A minibinder against gecko NPC intracellular cholesterol transporter 2

A lysine, long and positively charged, stood out among the leucines, prolines and other largely nonpolar residues of one surface of NPC intracellular cholesterol transporter 2 from Gekko japonicus. A 93-residue minibinder was modelled against this patch of strands and loops and altered one mutation at a time. All structures were computed, and each change in binding was a prediction rather than a measurement.

Target sequence: MWALKLTLLLAVGCAVMADPVKFLDCGSKDGNINEVNVSPCPSEPCVLQKGQSYTVNVTFSSKINSQGSKAKVYGELLHVPIAFPLDQPDGCKCGIQCPIETGHSYTYLNKLPVKTEYPSLKLVVRWELLDDQDQMLFCWRIPVQITG

Starting binder: GEYHMSDLKQVKASDDYKERFLKKELGLELSEVSEIDFYKRKLDGNTVVFVQYDPKGEDPGEVAFNLDPKEEFPGIVNPKDEEKKALLKELLQ

Backbone model:
């Protein structure tokens, strides 16, 4: 009985850990992506509910020095990029201690707001973080489904 | 120009319309698809219909059509057949 309870506690603890999402790199010229995490996303493709915000956590390393960083997010539909506005586009206010230094690793933390006026559909989310030269420290794409 | 998510509008379609569209445009029966959805938006003055469909046991599909083409867009079909045009225009009624 106690051994079964201990096993259940360990199993519950493991089930709470978030798994990284599968992504396609879309031209991270000035950096290397380690992991992309989107929460909540209990199964892929991530289902995004209208009116909710989703936590995005990207671990990466930089190949360059940069004083600043700027994020842009798009929804892609048949290769047509559609702006997906962020409340905070400044990556230096999203957990990155700027200036960004070559060879160092960073954690980018932001939220993706899903507005109630968005249609319910499947699309690809493209997330770019740009350095001072407007080159990509990271670029990744994931499929999602907006519902509600 | 800059295109926003809020400019994309979902369009309702009857099961009869979905069946005719699937057969005519995709060569599919309604029973072979778990879901098909239609959307519209403007692209530089052109009205474009986007279609997303889920074939059973296969990856999702997408196609798009420019209803009254004033120009060509990569990956968006300018329908030439008058029956195709009429079918797409019916959707927007």

The lysine was the target's K122. In the starting model, binder D54 formed a salt bridge with it, while binder Q52 lay against it and hydrogen-bonded to its backbone. Binder M5 nestled among target I82, F84, Y118 and L123, and binder Y39 covered target P119, S120 and L121. Each mutation was made in, and judged against, the parent sequence, meaning the best design up to that point.

E62D, in the binder's third strand, was predicted to be tolerated, with no real gain or loss. Aspartate kept the charge and, despite its shorter reach, rested on target L78 as glutamate had. The parent sequence was retained.

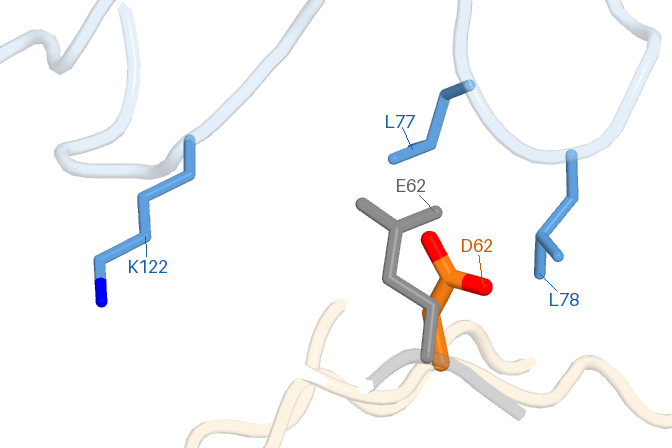
E62D near target L77, L78 and K122, with the old side chain gray, the new one orange and target residues blue. In every panel, a dashed line is a polar contact in that particular model; the description keeps to bonds found in a majority of the models.

Q52D, in the second strand, was predicted to be severely damaging. Glutamine had bonded to the backbone of target K122, whereas the variant could not be placed reliably. Aspartate is shorter and lacks an amide hydrogen to donate, which may have cost that bond.

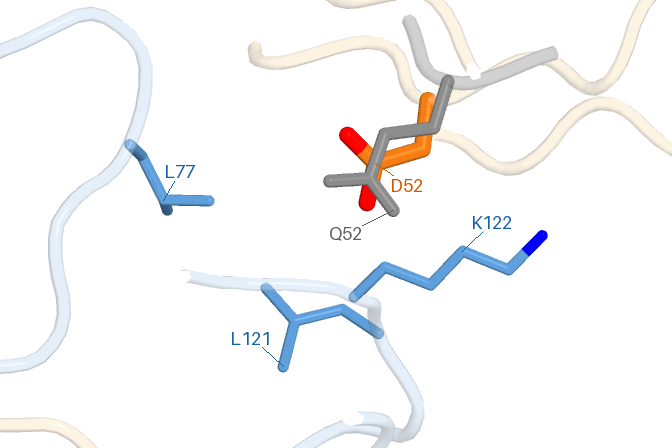
Q52D beside target L77, L121 and K122.

The calculation strongly disfavored L43R, in the first strand. Leucine had leaned on target V80, and with arginine no dependable binding arrangement emerged. A charged group was probably a poor neighbor for the nonpolar valine.

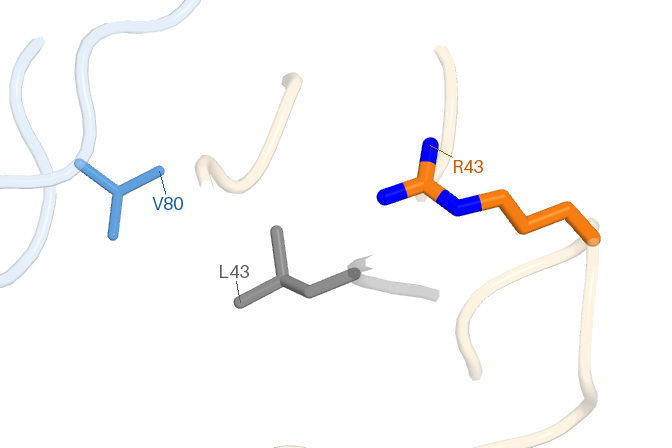
L43R near target V80, with the variant overlaid on the parent's pose.

Q52N made the design far less likely to bind, by the model, and left its position on the target uncertain. Asparagine keeps the amide but is one methylene shorter, suggesting that reach toward target K122 mattered as well as chemistry.

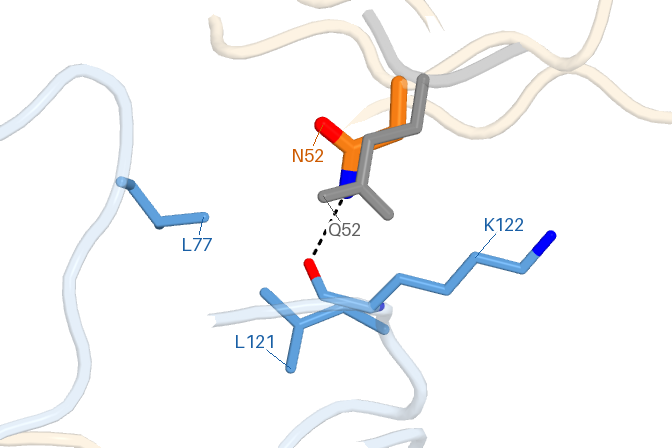
Q52N with target L77, L121 and K122.

I76V, in a binder loop, was predicted to be advantageous. Isoleucine had made no lasting contact, and valine only grazed target V80. Elsewhere, binder H4 came to rest on target A83, and binder F50 left target L78. These small shifts did not clearly explain the gain. I76V entered the parent sequence.

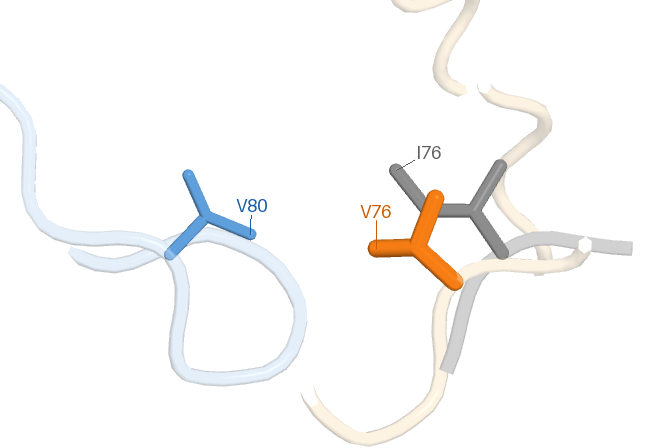
I76V and target V80.

Q52R was heavily disfavored by the calculation. Glutamine's contacts with target K122 gave way to an ill-defined complex. Arginine has ample length, but its bulk and positive charge presumably sat badly beside the lysine.

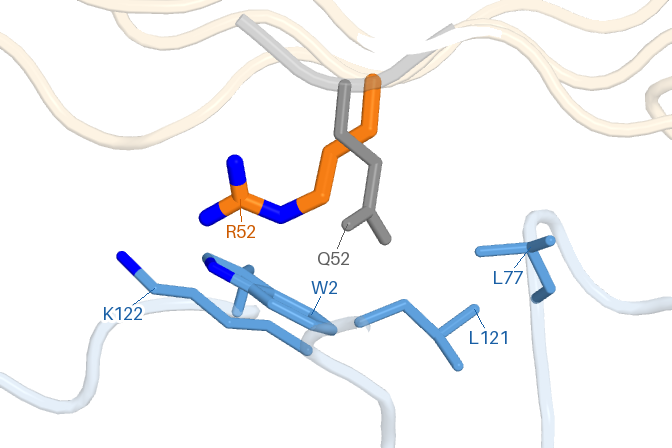
Q52R among target W2, L77, L121 and K122.

K80D, in a binder loop, was predicted to be very damaging. Neither side chain touched the target consistently, although binder F50 lost a contact it had by then made with target V80. The charge reversal may have acted through the binder's own structure, but the contacts left the cause open.

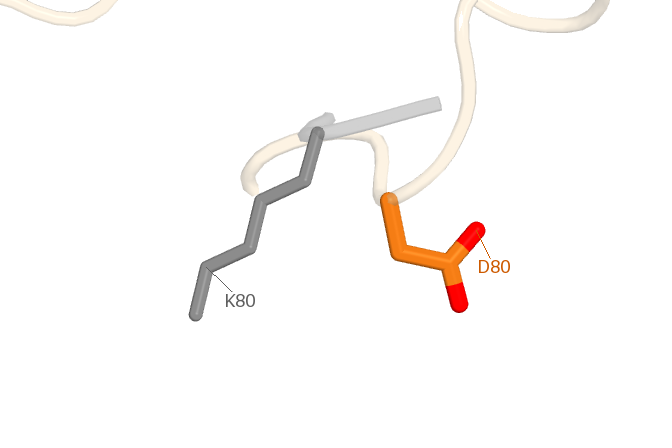
K80D, with the parent overlaid on the new pose and no target residue near enough to draw.

With V63Y, in the third strand, the design was much less likely to bind, by the model. Both residues merely brushed target L78, so the ring added little, while binder L8 parted from target L77. The extra bulk may have disturbed how the binder sat.

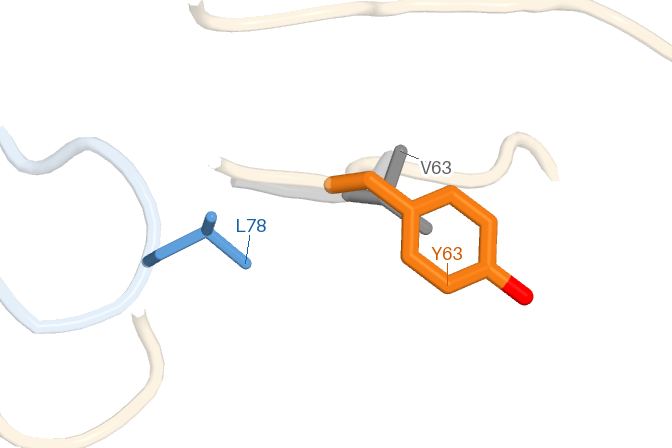
V63Y next to target L78.

E2F, in the binder's N-terminal loop, was sharply disfavored by the calculation. Glutamate had lain against target A83, and the phenylalanine variant found no convincing placement. That modest contact offered no clear reason for so large a loss.

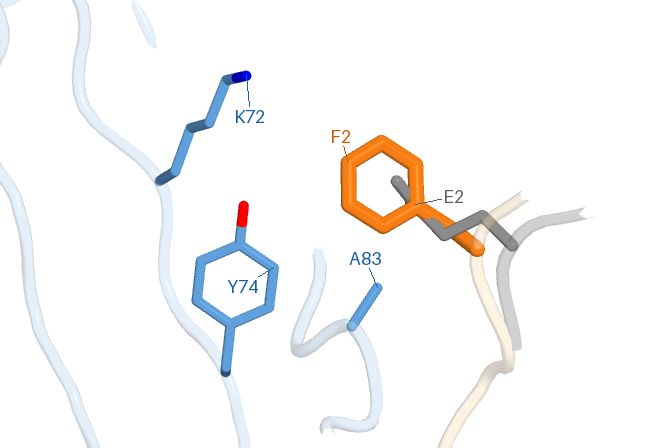
E2F with target K72, Y74 and A83.

E62F was predicted to be highly damaging. Glutamate had touched target L78, and although a ring might seem to suit leucine, the variant's docking was unresolved. Since aspartate had been tolerated, the position seemed to prefer a smaller or acidic residue, perhaps because target K122 was nearby.

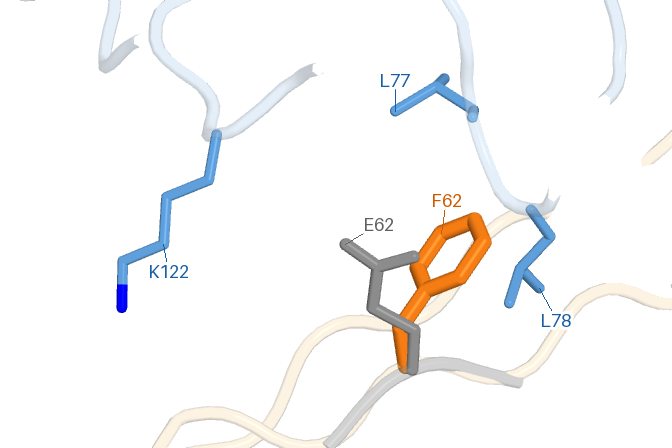
E62F near target L77, L78 and K122, with the variant superimposed on the parent's pose.

The calculation favored H4N, in the N-terminal loop. Histidine had met target A83, while asparagine reached both A83 and P85. In addition, binder S6 gained a hydrogen bond to target E117, and binder L8 closed onto target I82. The smaller side chain plausibly let the whole loop settle more snugly. H4N was carried forward with I76V.

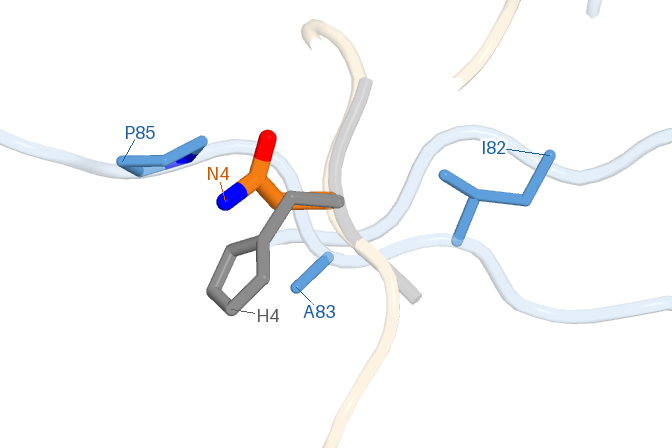
H4N alongside target I82, A83 and P85.

L8P, further along that loop, left the design far less likely to bind, by the model. Leucine had bridged target L77, I82 and P119, and proline yielded no trustworthy complex. Its short ring probably could not span those residues, and may also have constrained the backbone.

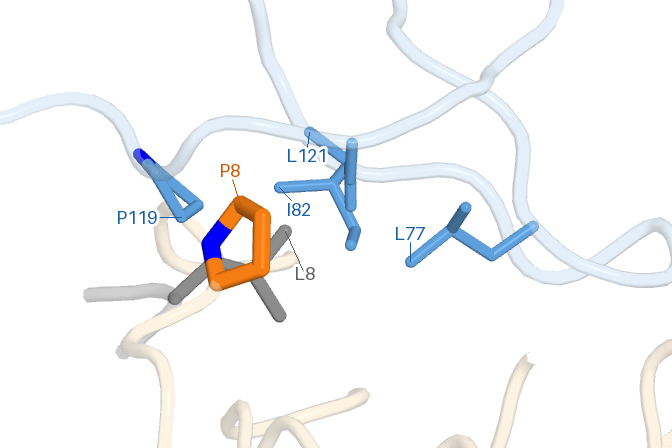
L8P with target L77, I82, P119 and L121, the variant set onto the parent's pose.

Y39H, in the first strand, was predicted to be severely damaging. Tyrosine had pressed on target P119 and L121 and hydrogen-bonded to the backbone of S120. With histidine the binder had no well-defined position, possibly because the smaller, more polar ring could not serve both roles.

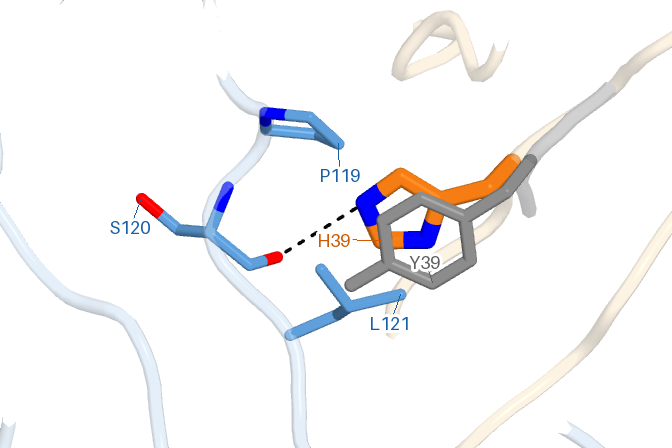
Y39H beside target P119, S120 and L121.

F50L, in the second strand, was strongly disfavored by the calculation. Phenylalanine had covered target L77 and V80, but leucine held only L77. Binder E2, L8 and F73 also lost their contacts with target A83, I82 and V80, respectively. Nonpolar character alone was apparently insufficient, and the broad ring may have supported the surrounding packing.

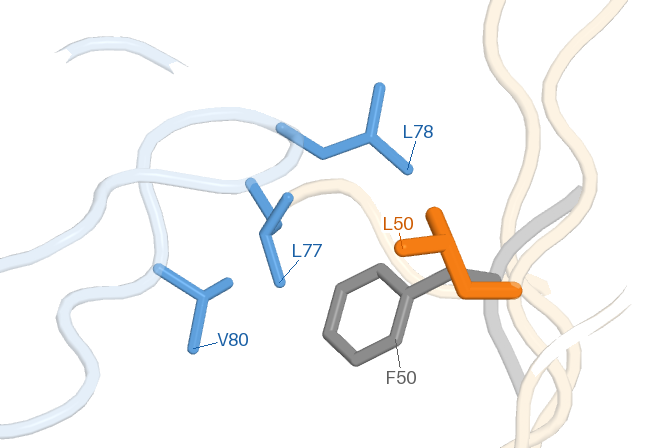
F50L with target L77, L78 and V80.

By the model, L8Y made binding much less likely. Leucine had fitted among target L77, I82 and P119, whereas the tyrosine variant could not be docked with any certainty. The large ring and its hydroxyl probably suited this nonpolar space poorly. Together with L8P, this pointed to a need for leucine's size and shape.

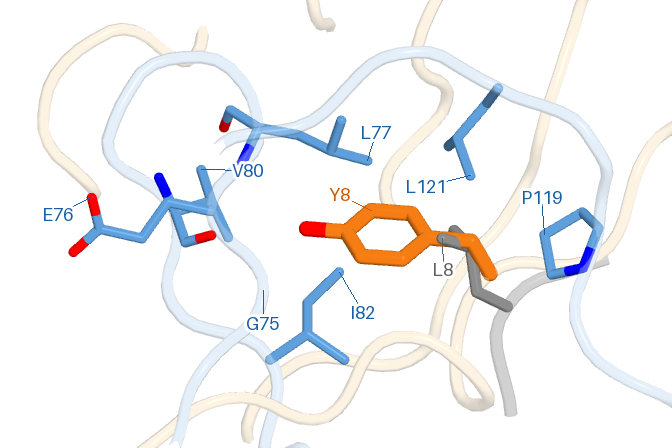
L8Y amid target residues including L77, I82 and P119, with the variant overlaid on the parent's pose.

R41L, in the first strand, was predicted to be advantageous. Both side chains lay on target I82, though binder L8 lost touch with that residue after the change. The benefit may have come from keeping a hydrocarbon contact while removing a charge from beside the isoleucine. R41L joined the parent sequence.

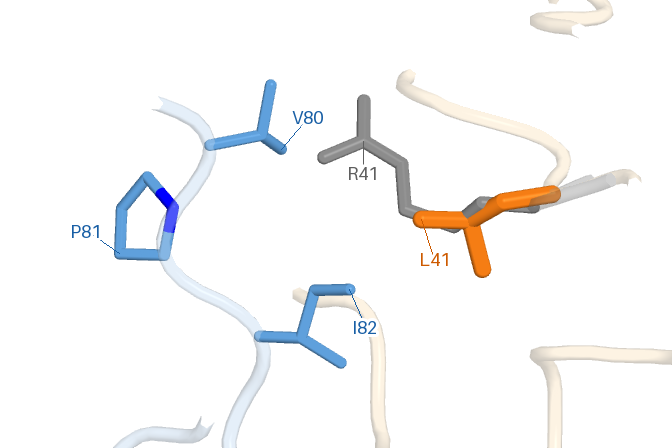
R41L near target V80, P81 and I82.

L43F was favored by the calculation. Phenylalanine only skimmed target V80, where leucine had made firmer contact, but binder Y3 gained a hydrogen bond to the backbone of target P81, and binder L8 returned to target I82. The gain therefore seemed indirect, perhaps an adjustment of the N-terminal loop allowed by a residue that, unlike arginine, remained nonpolar. The mutation was kept.

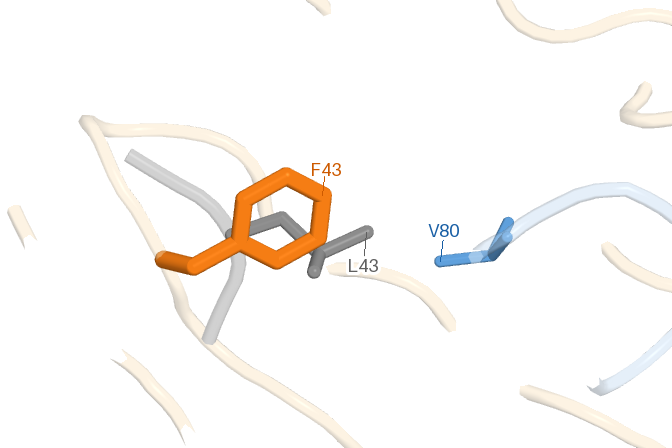
L43F and target V80.

The best design overall was H4N/R41L/L43F/I76V. By the model it was far more likely to bind than the starting binder, and its interface was predicted with confidence.

Final binder: GEYNMSDLKQVKASDDYKERFLKKELGLELSEVSEIDFYKLKFDGNTVVFVQYDPKGEDPGEVAFNLDPKEEFPGVVNPKDEEKKALLKELLQ

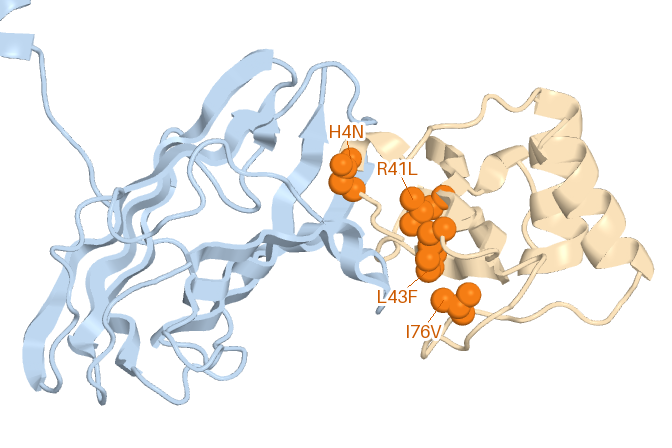
The whole final complex, with the target pale blue, the binder pale orange and the side chains of H4N/R41L/L43F/I76V as orange spheres.

The predictions favored a binder that covered the target's L77, V80, I82 and P119 with well-fitted hydrophobic side chains: leucine at binder positions 8 and 41, phenylalanine at 50, and tyrosine at 39, which also bonded to the backbone of target S120. Binder M5, never varied, sat in a nonpolar cluster and paired its backbone with that of target A83. Asparagine at binder position 4, phenylalanine at 43 and valine at 76 were also preferred, the latter two with little direct contact. Around target K122, the preferred arrangement was polar, with glutamine at binder position 52, the unvaried D54 as its salt-bridge partner, and either acidic residue at 62.

The calculations argued against shortening or charging binder Q52, shrinking the rings at 39 and 50, and placing proline or tyrosine at 8. They likewise disfavored arginine at 43, aspartate at 80 and the aromatic residues tried at 2, 62 and 63.